The binder covers a largely hydrophobic surface of the tRNA-splicing endonuclease from Sulfolobus acidocaldarius, made up of an exposed β-strand and the helices and loops around it. This 77-residue minibinder pairs its third strand with that target strand and rests two helices on the neighbouring side chains.

Target sequence: MIQGEILGDKVLINDVEKAKEIYKLGYYGKPLDITKPKSPEDIKKPLILSLIEALYLSKKKIIEVIRDGKVIDDALLYKIGMENIPRFELLYTVYEDLREKKFVVRSGMKYGADFAIYTVAPGLEHAPYLVIAIDEEQEISPNEILGFGRVSHSTRKNLILSIVNQRNRSIRYIMFKWLKL

Starting binder: SPKMSAKEPKLLTLIAIFLAKAIKEAAPDKKVEVKVFPEENTAIVSIDGKFAYELYDFDPDNLMESLEKFFKEKDNN

This is the structural model for those sequences.
Amino acid sequence: MIQGEILGDKVLINDVEKAKEIYKLGYYGKPLDITKPKSPEDIKKPLILSLIEALYLSKKKIIEVIRDGKVIDDALLYKIGMENIPRFELLYTVYEDLREKKFVVRSGMKYGADFAIYTVAPGLEHAPYLVIAIDEEQEISPNEILGFGRVSHSTRKNLILSIVNQRNRSIRYIMFKWLKL
Amino acid sequence: SPKMSAKEPKLLTLIAIFLAKAIKEAAPDKKVEVKVFPEENTAIVSIDGKFAYELYDFDPDNLMESLEKFFKEKDNN
């Protein structure tokens, strides 16, 4: 089983060959490198996973997470995620659903979104779709709904709102396509 | 603000209307219109007679297939 070590609010896959394996499975994580790799063969450095990615891979039995020489089980890893990542439960629910639907799911932070998803592979595909996760109990202000349109416009990418019922874990996907005037 | 439920059968319509209201508040001088096409799971928000947003309500059980069809149709024209 591939081992990852908790380092702050991240999980490090220090073995480069195992980092390549993880990246080949679905473009998980980021290498310790400024340059974004185009393919798994470009991985020359250890891989950093988010806590969301680490929990998903741990639940799939692909990795085990280590802290202070001891294995962290999924329940404790989930709790660590909740303590360190704002909106962790909401984000994980959407992340898991998208991964189970076979999307490549990457951070959307540079676009002002929660995720960037690909139907094929990054580097071989056009622009990703952006995803923002919303709890259905959350009230959305006019400024927030306008902000979703601006994210799509400024990035020139389609934005998907994932509206989540946390009680039964149902998710509705509404896509905004801003049209060039 | 309307409460947006994931199980709401008219969620697309509610979101489109709320977006149109928000645009109207931000730009009172603009003419904002909403058209909903339930059979196509689509809504259009228009500003001053021009389409500004298309909104799509995707079946979550077929999301990948829907996005693949959408991608091919919009990019290969």

All structures and outcomes here are computed predictions, not measurements. Each variant is built on and compared with the template, the best design so far, which at first is the starting binder.

## Variant 1

Problem: Binder Tyr56, in strand 3, lies against target Met175 and Lys177. What does changing Tyr56 to Arg do?

Solution: It is predicted to weaken binding, so Tyr stays. Arg keeps the backbone hydrogen bond and packing with target Met175 but loses Lys177, perhaps because two positive side chains make poor neighbours.

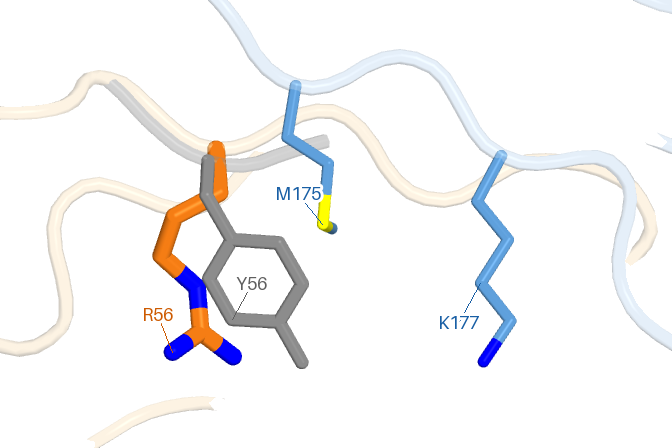
Tyr56 to Arg beside target Met175 and Lys177, with the old side chain gray, the new one orange and target residues blue. Dashes in these pictures mark polar contacts in a single prediction; the text goes by what most predictions agree on, which may be fewer bonds.

## Variant 2

Problem: In binder helix 2, Phe70 touches target Tyr129, Asn158, Met175 and Lys177. How does Phe70 to Asp fare?

Solution: Predicted binding is about the same, and the template stands. Asp touches only target Tyr129, but adds a hydrogen bond to it that may offset the lost packing.

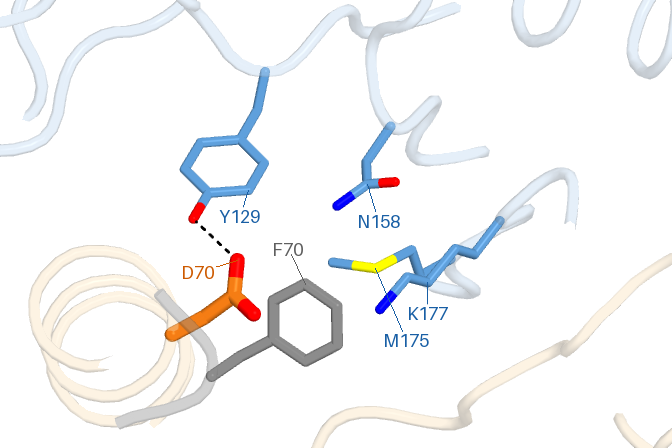
Phe70 to Asp with target Tyr129, Asn158, Met175 and Lys177.

## Variant 3

Problem: Leu11, in binder helix 1, nestles against target Ile163, Arg172 and Ile174. What follows from Leu11 to Glu?

Solution: The variant is a far poorer predicted binder and is dropped. Glu makes no lasting target contact. Even with an arginine nearby, the two isoleucines probably make this patch too oily for a carboxylate.

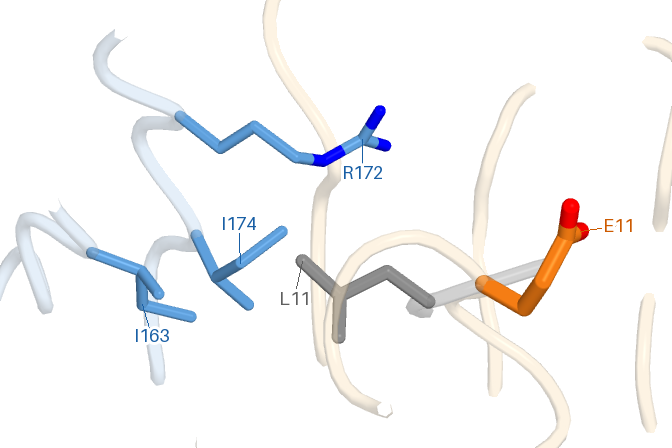
Leu11 to Glu with target Ile163, Arg172 and Ile174.

## Variant 4

Problem: Binder Tyr56 still spans target Met175 and Lys177. What about Tyr56 to Met?

Solution: This replacement is expected to hurt, and Tyr remains. Like Arg, Met holds target Met175 and loses Lys177. Since Met is neutral, repulsion cannot explain both results, and the flat ring may simply fit better than a flexible chain.

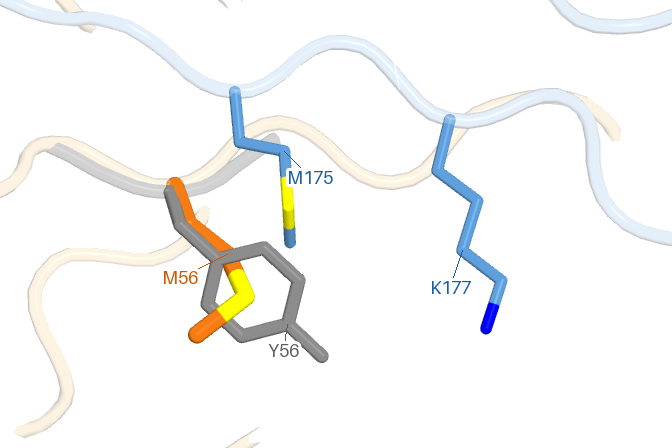
Tyr56 to Met with target Met175 and Lys177.

## Variant 5

Problem: Asp57, in binder strand 3, forms a salt bridge with target Arg172 and touches Ile174. Does Asp57 to Glu matter?

Solution: It is predicted to strengthen binding slightly, and Glu57 enters the template. Both contacts persist, while the binder gains a backbone hydrogen bond to target Leu181. The longer side chain may let the salt bridge form more comfortably.

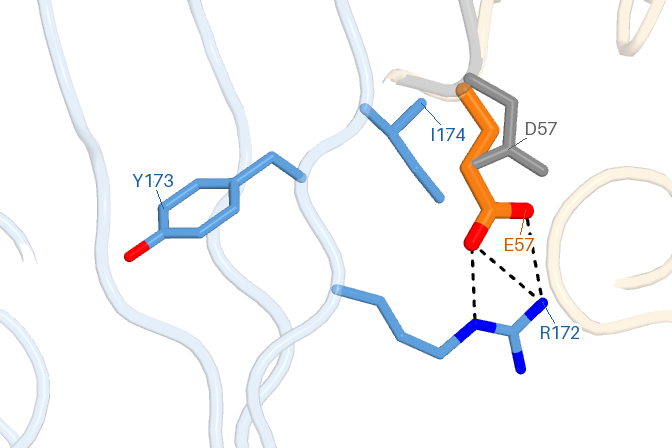
Asp57 to Glu with target Arg172, Tyr173 and Ile174.

## Variant 6

Problem: Met64, in binder helix 2, rests on target Lys102, Phe103 and Thr119. What is the effect of Met64 to Leu?

Solution: Predicted binding hardly moves, so Met is kept. Leu loses target Lys102 but still covers Phe103 and Thr119, which suggests that either hydrophobic side chain serves.

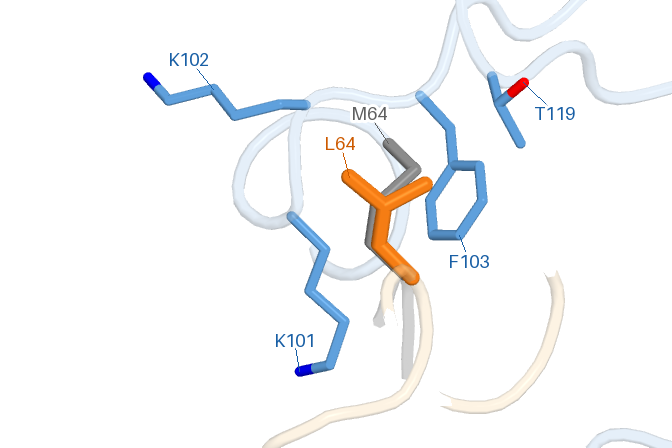
Met64 to Leu with target Lys101, Lys102, Phe103 and Thr119.

## Variant 7

Problem: Phe51, in binder strand 3, leans on target Trp178 and Lys180. How does Phe51 to Glu compare?

Solution: Predicted binding is slightly stronger, and Glu51 is carried forward. Glu only grazes target Leu179 and some neighbouring contacts disappear, so the contacts do not explain the gain.

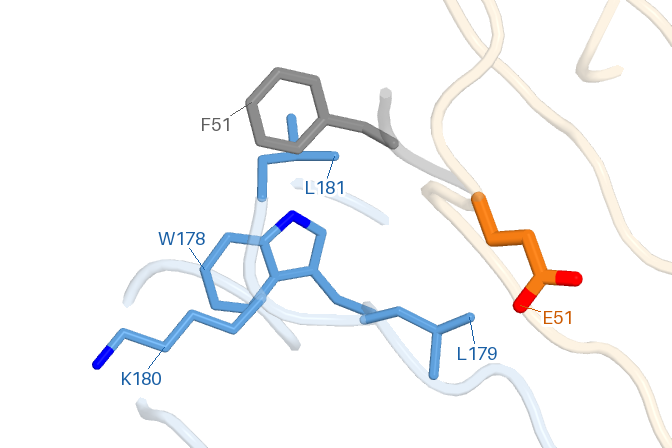
Phe51 to Glu with target Trp178, Leu179, Lys180 and Leu181.

## Variant 8

Problem: Binder Ala52 and Tyr56 pair with the backbones of target Leu179 and Met175, respectively, and the backbone of binder loop residue Pro60 bonds to target Lys101. What happens when Ala52 to Tyr, Tyr56 to Trp and Pro60 to Gln are combined?

Solution: Together they are predicted to diminish binding greatly, and none is kept. Both strand pairings survive. Tyr reaches target Leu181, Trp lies on Met175 and Lys177, and Gln trades the Lys101 bond for one to the Ile171 backbone while touching Tyr173. Added bulk or the loss of proline's rigidity could be responsible, but no single replacement can be blamed.

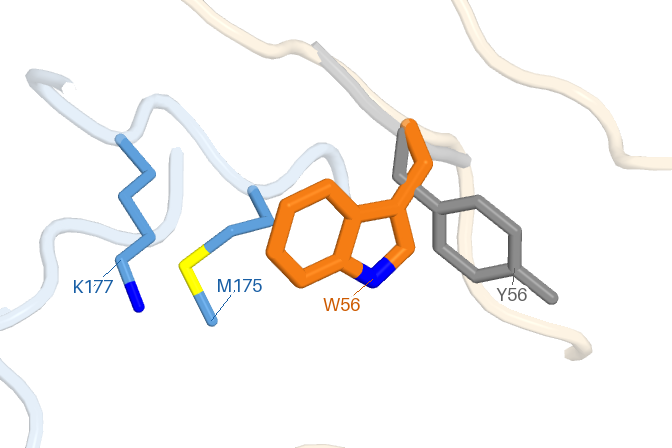
Tyr56 to Trp with target Met175 and Lys177.

## Variant 9

Problem: Binder Glu51 has only a glancing contact with target Leu179. What does Glu51 to Trp bring?

Solution: Predicted binding is weaker, so Glu stays. Trp meets target Trp178 and Lys180, as Phe did. Both aromatics trail Glu, suggesting that this position suits a polar side chain, even one that touches less.

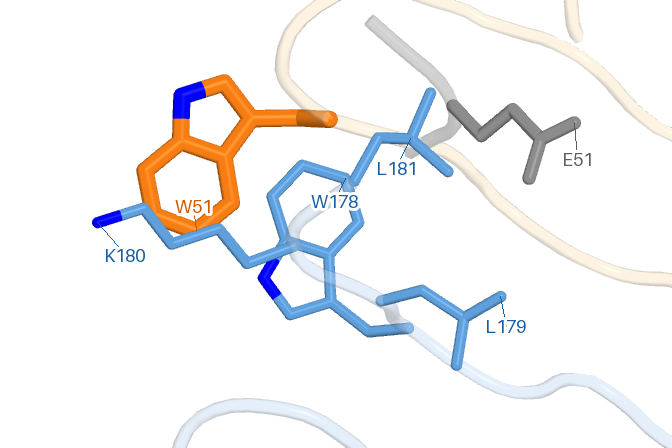
Glu51 to Trp with target Trp178, Leu179, Lys180 and Leu181, the old binder overlaid on the new pose.

## Variant 10

Problem: Ala22, in binder helix 1, sits against Pro142 and Leu146 of a target helix. How does Ala22 to Tyr turn out?

Solution: It is expected to hurt, and the template is unchanged. Tyr touches the same pair, but binder Leu19 loses target Ile145 and Phe176. The large ring may prop helix 1 away from the surface.

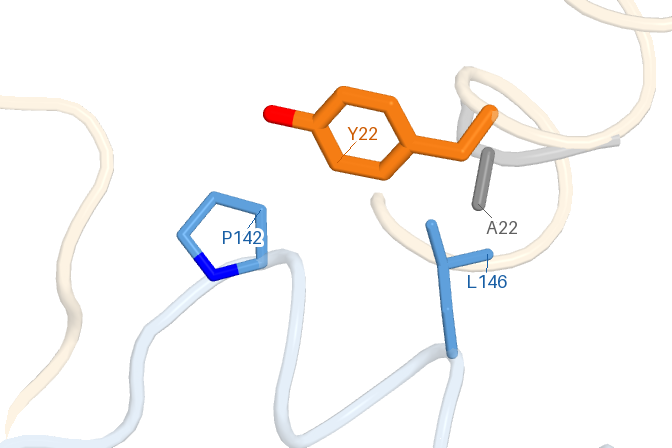
Ala22 to Tyr with target Pro142 and Leu146, the old binder overlaid on the new pose.

## Variant 11

Problem: Binder loop residue Phe58 shares a backbone hydrogen bond with target Tyr173 and contacts both it and Met175. What comes of Phe58 to Leu?

Solution: The variant is about an equal predicted binder, and Phe is retained. Leu preserves both interactions with target Tyr173 and exchanges Met175 for Ile160, apparently an even hydrophobic trade.

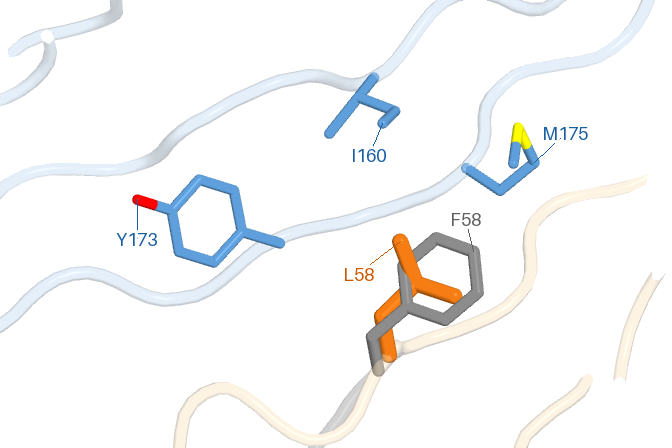
Phe58 to Leu with target Ile160, Tyr173 and Met175.

## Variant 12

Problem: Ala6, in the binder's opening loop, has no consistent target contact in the template. What does Ala6 to Leu do?

Solution: It is predicted to boost binding, and Leu6 joins the template. Leu settles among target Ile134, Glu136, Ile140 and Ile163. It probably covers an isoleucine cluster that Ala is too short to reach, extending the patch under binder Leu11.

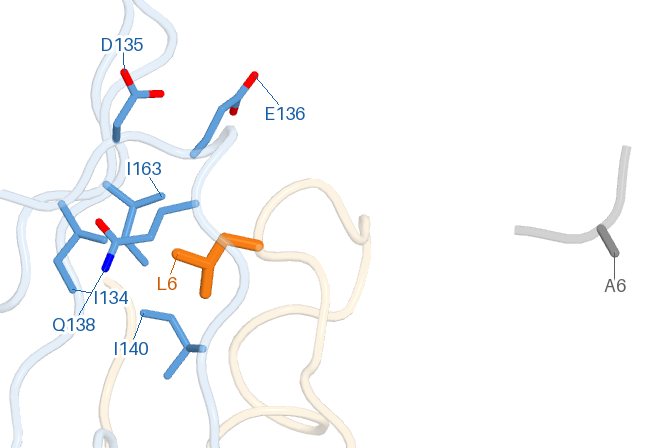
Ala6 to Leu with target Ile134, Glu136, Ile140 and Ile163, the old binder overlaid on the new pose.

## Variant 13

Problem: Leu67, in binder helix 2, contacts target Phe103, Tyr129 and Ile160, and its backbone bonds to Tyr129. Does Leu67 to Ile make a difference?

Solution: Predicted binding is essentially unchanged, and Leu stays. Ile lacks the hydrogen bond but meets the same residues, so hydrophobic coverage seems to matter more than branching.

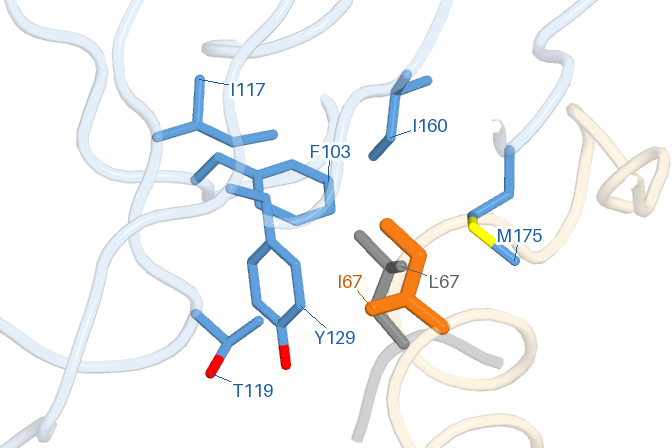
Leu67 to Ile with target Phe103, Tyr129, Ile160 and their neighbours.

## Variant 14

Problem: In binder helix 1, Ala22 touches target Pro142 and Leu146, while Glu25 has no regular partner. Phe71, in binder helix 2, just brushes target Tyr129. What results from Ala22 to Gly, Glu25 to Arg and Phe71 to Glu together?

Solution: The combination is expected to help and becomes the template. Gly skims target Pro142 and Leu146, and Arg scarcely reaches Pro142. Binder Glu71 lies against target Thr119 and Tyr129 and hydrogen-bonds to both. A carboxylate suits their hydroxyl groups, which could explain the gain, although none of the three replacements is tested alone.

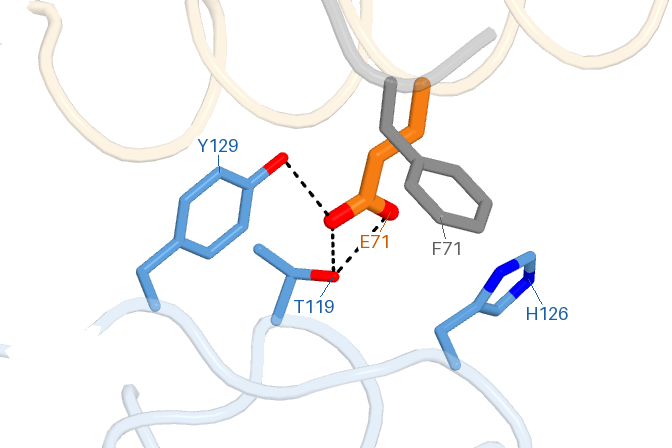
Phe71 to Glu with target Thr119, His126 and Tyr129.

## What the target favors

Variant 14 is the best design overall and a far better predicted binder than the start, with a confidently modelled interface. It carries Leu6, Gly22, Arg25, Glu51, Glu57 and Glu71.

Final binder: SPKMSLKEPKLLTLIAIFLAKGIKRAAPDKKVEVKVFPEENTAIVSIDGKEAYELYEFDPDNLMESLEKFEKEKDNN

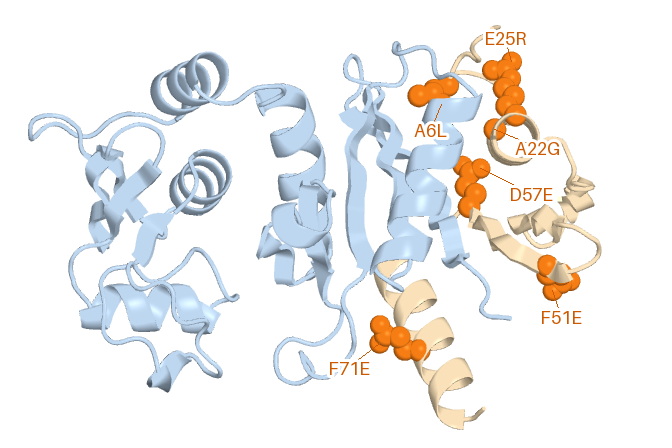
The final complex, with the target pale blue, the binder pale orange and side chains that differ from the start as orange spheres.

The predictions favor a binder whose backbone at positions 52, 54, 56 and 58 pairs with target Leu179, Lys177, Met175 and Tyr173, with hydrophobic side chains alongside. Leucines at binder positions 6 and 11 cover the target's isoleucines, and binder Ile15, Phe18 and Leu19 continue that surface. Binder positions 58, 64 and 67 tolerate the similar hydrophobic residues tried, and position 70 even accepts Asp.

Elsewhere on the binder, the predictions prefer Tyr to Arg or Met at 56, and slightly prefer Glu at 51 and at 57, opposite target Arg172. They also favor Glu71 facing target Thr119 and Tyr129, at least when the binder also has Gly22 and Arg25. They argue against a negative charge at binder position 11, a bulky ring at 22 or 51, and the combination of Tyr52, Trp56 and Gln60.